# Binding a Universal Stress Protein with Two Helices

The target is a universal stress protein from Halobacteriales, possibly one domain of a longer chain. Every structure and outcome below was computed; nothing was measured in a laboratory.

Target sequence: MTVLAAVDGERDYDRVVAVGKDLAEAHDETLVVLHVMPDEEFADRQEKPDYYLDTAEEDARSTARRVVRATLGGFDGVEVAGEVGDVVETIIREAGYREARYIVAGGERRSPVGKALFGDVTQDLLLEATCPVVTVLRDRYEAEDRDA

Starting binder sequence: SLAEKMIESTAEYAKIQANKDVEGAKKLIVKIREIEEELKDAINSGKEKNEDGFTRAELMAFYVLFIKHEAQLYVLIAQNSQ

The predicted pose of the binder on its target:
Amino acid sequence: MTVLAAVDGERDYDRVVAVGKDLAEAHDETLVVLHVMPDEEFADRQEKPDYYLDTAEEDARSTARRVVRATLGGFDGVEVAGEVGDVVETIIREAGYREARYIVAGGERRSPVGKALFGDVTQDLLLEATCPVVTVLRDRYEAEDRDA
Amino acid sequence: SLAEKMIESTAEYAKIQANKDVEGAKKLIVKIREIEEELKDAINSGKEKNEDGFTRAELMAFYVLFIKHEAQLYVLIAQNSQ
């Protein structure tokens, strides 16, 4: 079994990876850090010649690698993965294939109106995933995501 | 052929979902992953069409579909194995 951390690549340091590492170590398991390039982004990138699926998978893997390096400083006990497709369905497939104990994903804590908002991906994972989803809330450390 | 495999897999998928067939789902996942690899090989070949006449765009759409089928079979297994 493994812990699967799903990263969107929008930040270099990502608490999703840090929390995922802690959980994986607590269970004496590896951490898998996954980035999924949405298929619509892949379609946009295909405007360039010779941009194939394996090119996109390596780009997605490089995104995950960059986040791991920035967050953990190394790759001990960590596997990076890159995939292309529908983001939610691909995360569910990878969690199933790898027999993940947890999926770790990001969310946002905010609101002058009293709502915690999850990104669309995390909300869909909470409704569809069949293993526990650990949501890592981001707020004032990630000032760009704060309400205001 | 790849086309025949995809047609058979889709029919088998529908029966497995209707019957909540956990053991059938496990076997079908193996076949689906083989289909996914054939689709990836064709998409990465650089050819305009594969041997069945599908364009790369069509092959990519099938790839996305079979990822979804695989994911939903894992859902079925988890829901019916607890």

## How the starting design sits

The binder is an 82-residue minibinder with three helices. Helices 2 and 3 face the target, while helix 1 lies behind them, off the interface.

At one end of the site, binder K40, I43, N44, M60 and Y63 gather around target L53. K40 also forms a salt bridge with target E57, and the N44 side chain hydrogen-bonds to the backbone of target L53 and D54. At the other end, target R93 is the hub: binder E36 and E70 form salt bridges with it, and I67, A71 and Y74 pack against it. Binder R33 packs on target Y97 but also lies near R93, which has the same charge. V64 touches target D39, and A78 touches target T130.

Each trial changed the working design, the best binder so far. A variant replaced it only if it ranked higher.

## The aromatic contact at R93, G96 and Y97

Trial 1 made one replacement in helix 3, Y74→P. It was predicted to bind more weakly, so the starting design stayed in place. Y74 had packed on target R93, G96 and Y97. The variant gave no modelled complex reliable enough to show what P74 touches. A likely reason is that proline fits poorly within a helix, and the aromatic ring is lost as well.

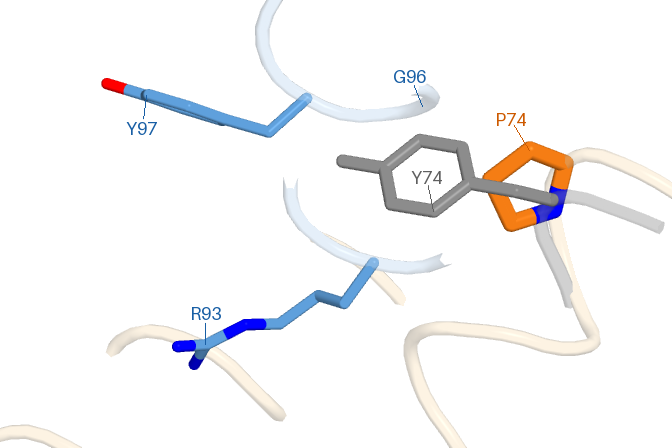
Y74→P laid onto the earlier pose, with the old side chain gray, the new one orange and target R93, G96 and Y97 blue. Each close-up shows one of several predicted models, with close polar atoms joined by dashes; the text follows the consensus of the predictions, so the two can differ.

Trial 2 combined E36→Y + I43→T + Y74→I. The calculation disfavored the set, and the working design did not change. E36 had paired with target R93, I43 had packed on target L53, and Y74 had covered R93, G96 and Y97. No dependable new contacts could be read. The set gave up a charge, a greasy contact and an aromatic ring, any of which might matter; the trial cannot separate them.

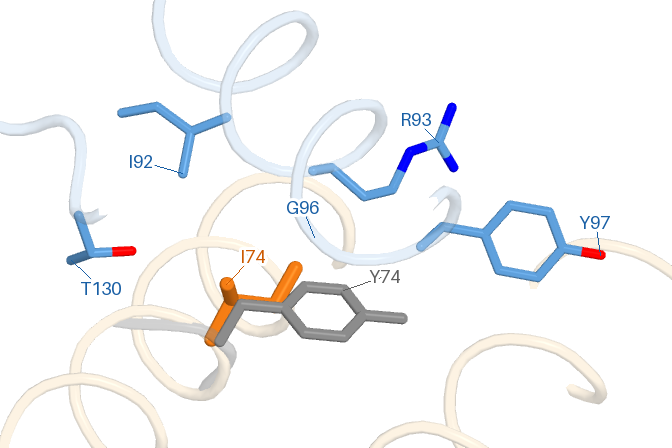
Y74→I laid onto the earlier pose, near target I92, R93, G96, Y97 and T130.

## Helix 2 and its neighbors

Trial 3 joined R33→I + K40→W + V64→Y, and it ranked lower than the working design, which was kept. R33 had packed on target Y97, K40 had packed on L53 while pairing with E57, and V64 had rested on D39. The new arrangement was too uncertain to interpret. Losing the positive charge of K40 beside the acidic E57 is one plausible cost, but the other two replacements may share the blame.

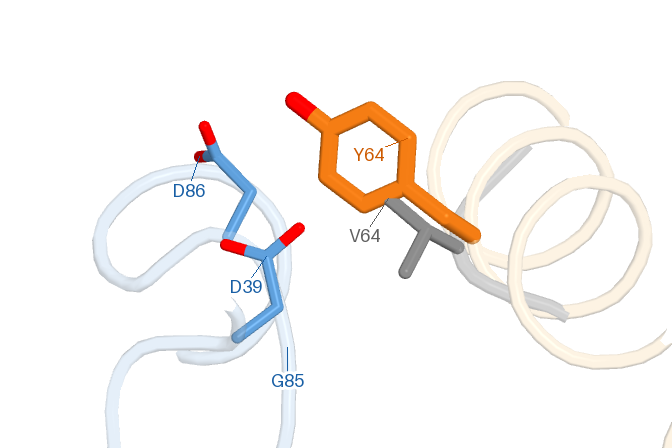
V64→Y laid onto the earlier pose, near target D39, G85 and D86.

Trial 4 paired I7→V + E36→K. It was predicted to bind much more tightly and became the working design. I7, in helix 1, touched nothing on the target, and neither did V7. At position 36, a salt bridge with target R93 gave way to a lysine close to that same positive charge, which should repel it. Binder I67 also shifted its packing from R93 to E89. These contacts do not explain so large a gain, and the trial does not show which replacement produced it.

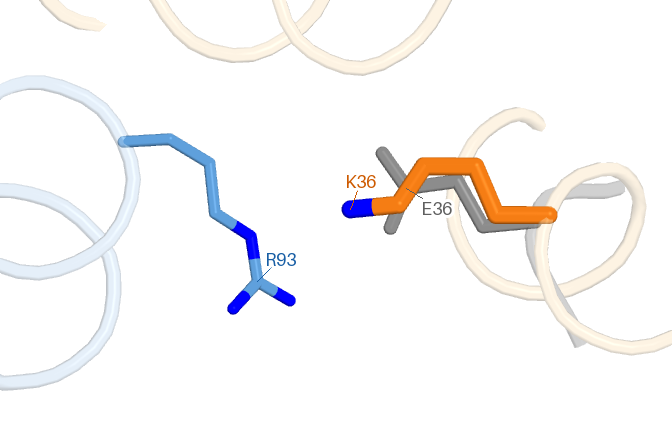
E36→K beside target R93.

## Y63 beside L53

Trial 5 tested Y63→F alone in helix 3. The calculation strongly disfavored it, and the working design stayed. Y63 had packed on target L53, and the variant offered no trustworthy picture of F63. The replacement keeps the ring and removes only the hydroxyl, so that polar group may matter, although no hydrogen bond to the target was seen for it.

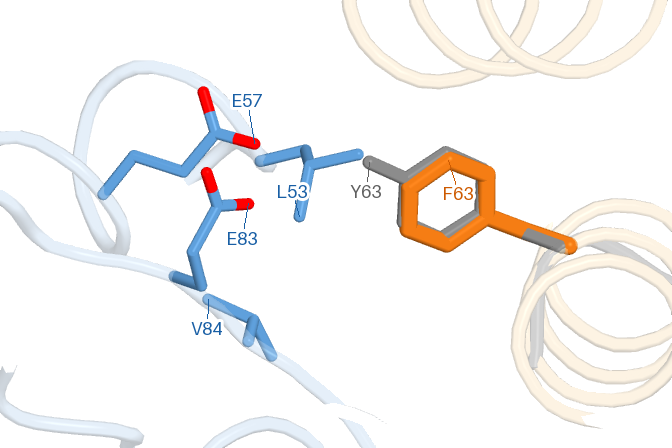
Y63→F laid onto the earlier pose, near target L53, E57, E83 and V84.

## The helix faces around R93

Trial 6 brought together R33→F + R56→Q + E70→K. It ranked far lower, leaving the working design unchanged. Before, R33 packed on target Y97, R56 lay at the edge of contact with Y52, and E70 both packed on R93 and formed a salt bridge with it. In the variant the binder sat differently: F33 packed on D86, E89 and R93, Q56 had no steady contact, and K70 paired with D39 and D86. Reversing the charge at position 70 removed its attraction to R93, which may have helped to move the binder, but the three replacements cannot be told apart.

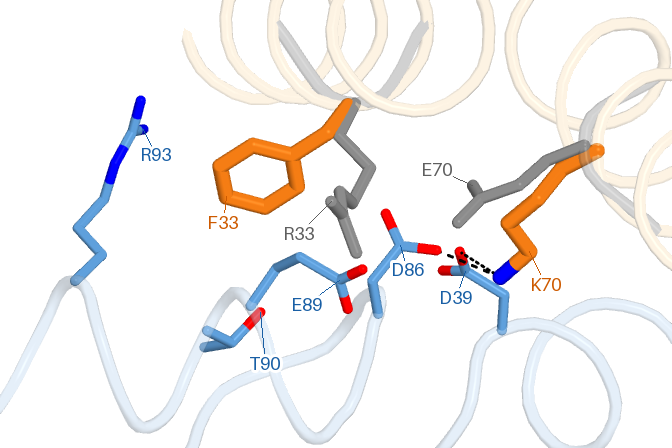
R33→F and E70→K in the new pose, with the old binder laid onto it, near target D39, D86, E89, T90 and R93.

Trial 7 changed only E70→T. The prediction was much weaker binding, and the working design was retained. E70 had held target R93 through both packing and a salt bridge. T70 could not be placed with confidence, but threonine is shorter and uncharged, so it cannot supply that salt bridge. This probably accounts for at least part of the loss.

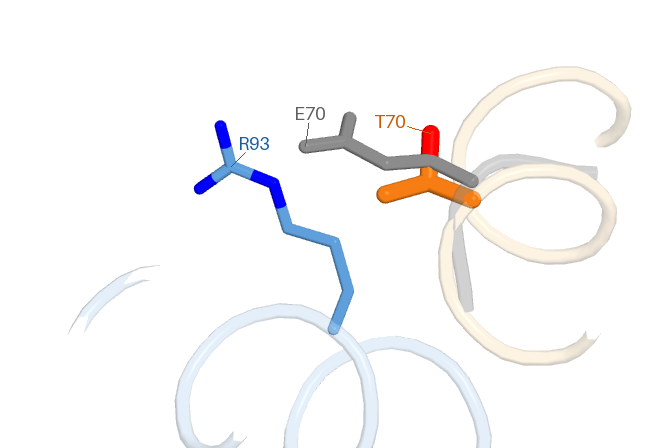
E70→T laid onto the earlier pose, beside target R93.

Trial 8 set R33→I + G46→V + A71→W together. The variant was heavily disfavored by the calculation and was not carried forward. R33 had packed on target Y97, loop residue G46 had only brushed Y52, and A71 had packed on E89, I92 and R93. No new contacts could be trusted. Tryptophan is far larger than alanine and may have crowded the close contact at position 71, though the other two changes leave that unproven.

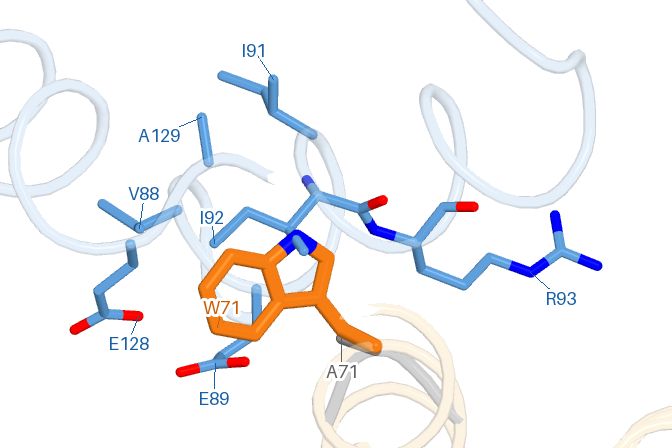
A71→W laid onto the earlier pose, near target V88, E89, I91, I92, R93, E128 and A129.

## Helix 1, behind the interface

Trial 9 made the single replacement K15→E. It was predicted to bind more tightly and became the working design. Neither K15 nor E15 had a steady contact with the target, so the interface offers no explanation. The charge reversal might act through the binder itself, but the contacts cannot show that.

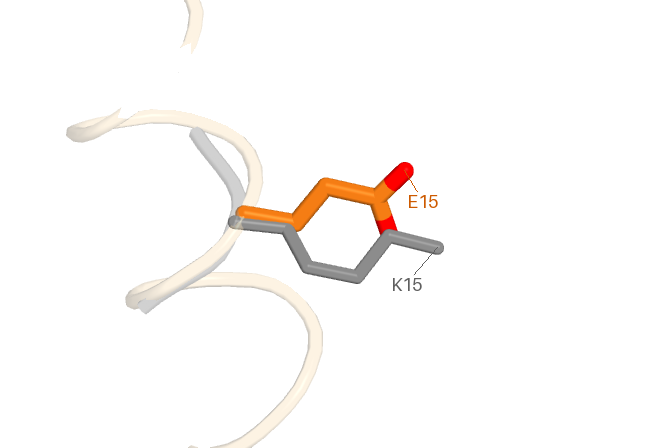
K15→E in helix 1, with no target residue close enough to be drawn.

## N44 at L53 and D54

Trial 10 tested N44→H in helix 2. This variant ranked far lower, and the working design remained. The N44 side chain had hydrogen-bonded to the backbone of target L53 and D54 and to the D54 side chain, while also packing on D54. Where H44 would settle was unclear. Histidine is polar too, but its bulkier ring may not reproduce the small amide's set of bonds.

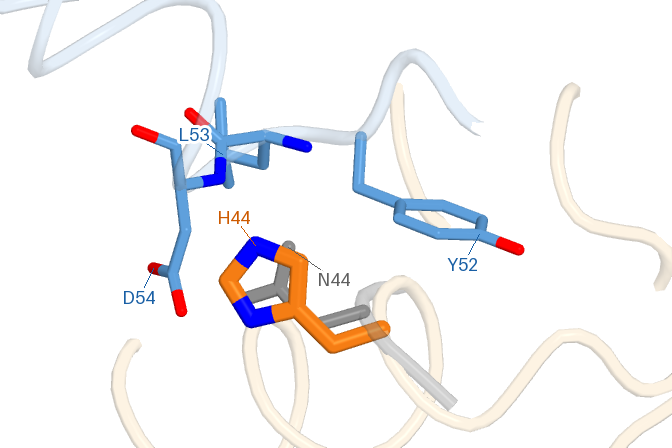
N44→H laid onto the earlier pose, near target Y52, L53 and D54.

## Across helix 3, from M60 to A78

Trial 11 joined M60→Q + E70→K + A78→K. It was predicted to bind more weakly, and the working design held its place. M60 had packed on target F42, L53 and V84, E70 on R93, and A78 on T130. The variant settled into a different pose. There Q60 packed on F42 and Y52, and its side chain hydrogen-bonded to Q46 and to the backbone of Y51 and L53. K70 paired with D86 and E89, while K78 had no steady contact. Gaining polar contacts was evidently not enough in this model; swapping a greasy side chain for a polar one at position 60 may have contributed to the loss.

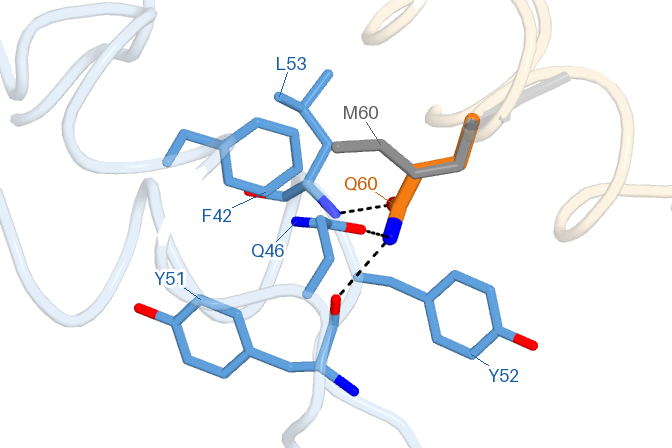
M60→Q in the new pose, with the old binder laid onto it, near target F42, Q46, Y51, Y52 and L53.

## Helix 1 once more

Trial 12 combined A3→K + A11→K + Y13→F. The calculation favored the set, which became the working design. None of the three positions touched the target before or after. The one change at the interface was a loss, the hydrogen bond between binder Q72 and target E89, so the contacts do not account for the gain. Nor can it be assigned to any one replacement.

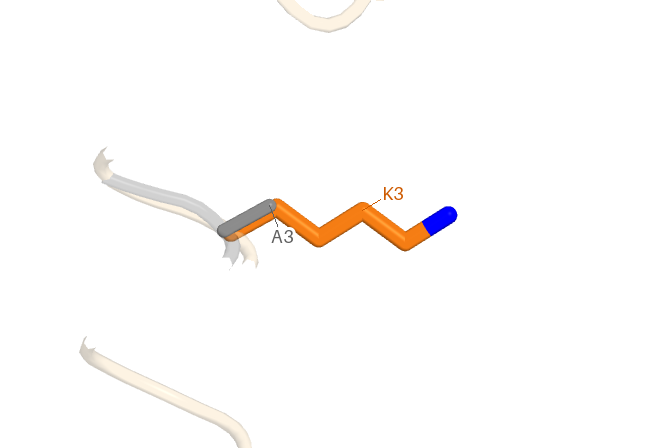
A3→K in helix 1, with no target residue close enough to be drawn.

## K40 and A71, one on each helix

Trial 13 changed K40→I alone. It was predicted to bind far more weakly, so the working design stood. K40 had packed on target L53 and formed a salt bridge with E57. I40 had no dependable placement, but isoleucine carries no charge and cannot make that salt bridge, a likely source of the loss.

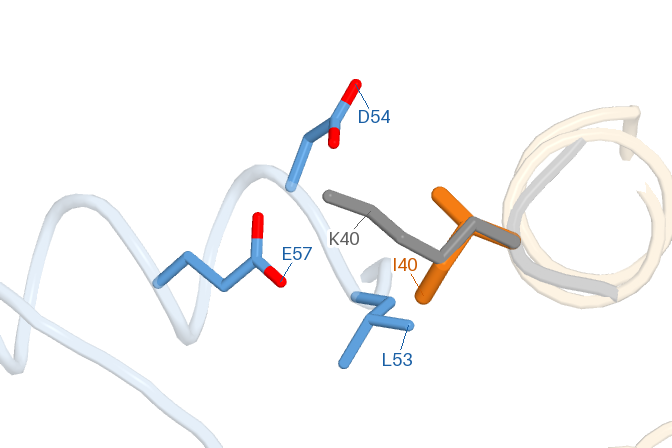
K40→I laid onto the earlier pose, near target L53, D54 and E57.

Trial 14 tested A71→D. It ranked far below the working design, which was kept. A71 had packed on target E89, I92 and R93, and the new contacts could not be resolved. Aspartate puts a larger, charged group in a close-packed spot near the like-charged E89, which probably outweighed any attraction to R93.

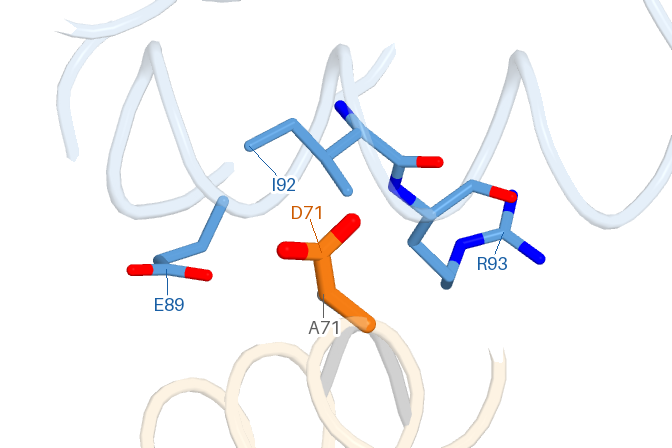
A71→D laid onto the earlier pose, near target E89, I92 and R93.

Trial 15 placed a different residue there, A71→M. This too was strongly disfavored by the calculation and was set aside. The same alanine contacts were at stake, and again no reliable new ones emerged. Methionine is greasy and uncharged, so charge cannot be the problem here; its greater size is the likelier one.

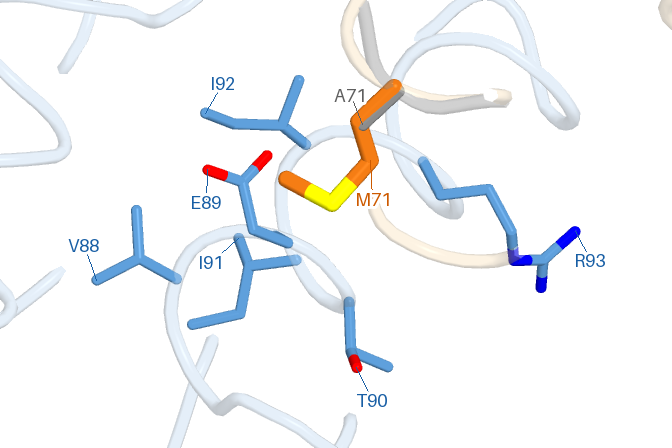
A71→M laid onto the earlier pose, near target V88, E89, T90, I91, I92 and R93.

Trial 16 paired K40→R + A78→P. The pair was predicted to bind more weakly, and the working design was not replaced. R40 still packed on target L53, kept the salt bridge with E57 and added one with D54. P78, however, lost the contact A78 had made with T130. That loss, or proline's poor fit in a helix, may explain the result, but arginine's share in it is unknown.

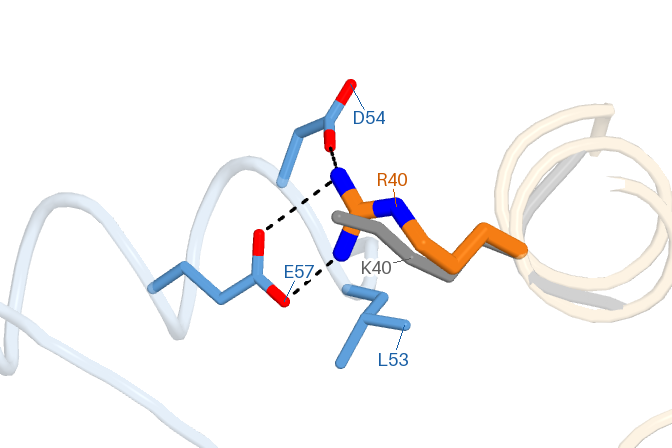
K40→R near target L53, D54 and E57.

## N44 and E70 together

Trial 17 combined N44→Y + E70→V. It ranked much lower, and the working design was kept. N44 had bonded to and packed on target L53 and D54, while E70 had packed on R93 and paired with it. The variant's contacts could not be read with confidence. Valine cannot form the salt bridge, and tyrosine is much bulkier than asparagine, so either change could have hurt.

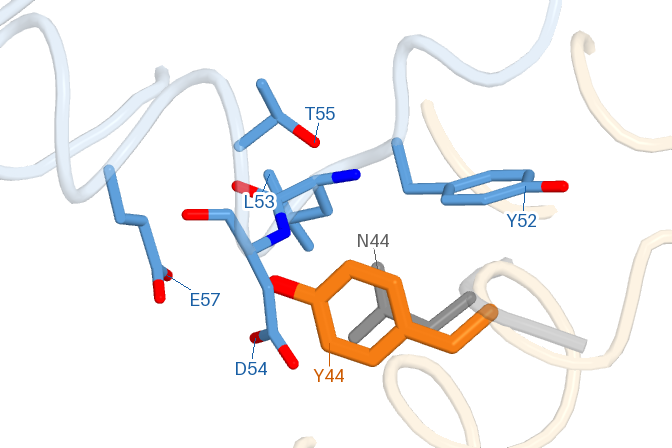
N44→Y laid onto the earlier pose, near target Y52, L53, D54, T55 and E57.

## The final design

The best design overall was the one from trial 12, predicted to bind much more tightly than the start. It carries I7→V, E36→K, K15→E, A3→K, A11→K and Y13→F.

Final binder sequence: SLKEKMVESTKEFAEIQANKDVEGAKKLIVKIREIKEELKDAINSGKEKNEDGFTRAELMAFYVLFIKHEAQLYVLIAQNSQ

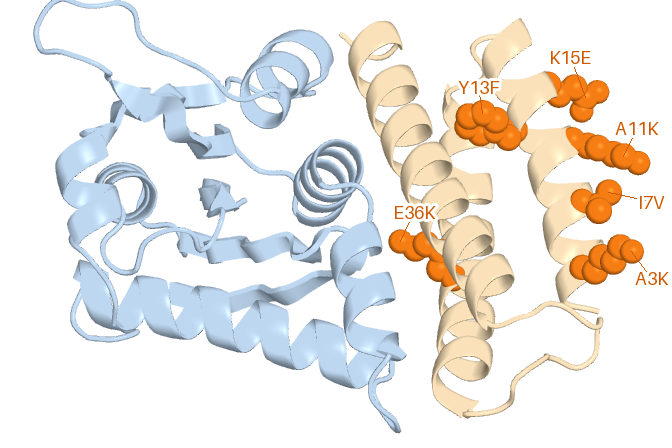
The whole final complex, with the target pale blue, the binder pale orange and the side chains that differ from the start shown as orange spheres.

## What this target wants from a binder

Around target L53, the predictions favor a lysine at binder position 40, greasy enough along its length to pack on L53 and charged to pair with E57. Arginine kept those contacts but was tried only alongside a proline. Position 44 favors asparagine, small and able to hydrogen-bond; both bulkier rings tried there did poorly, one of them in a pair. Position 63 favors tyrosine over phenylalanine. Methionine at 60 looks suitable, though its replacement was never tested alone.

Around target R93, the predictions favor glutamate at position 70. Threonine failed there by itself, and lysine and valine failed in combinations. Position 71 favors alanine: aspartate and methionine each lost heavily, so larger side chains are best avoided. Y74 is worth keeping for its aromatic packing, and proline is a poor choice there. Position 36 is a caution against simple charge-matching, because lysine near R93 arrived with a large predicted gain that the contacts do not explain.

Helix 1 never touches the target, yet changes there accompanied predicted gains, so positions away from the interface deserve testing too.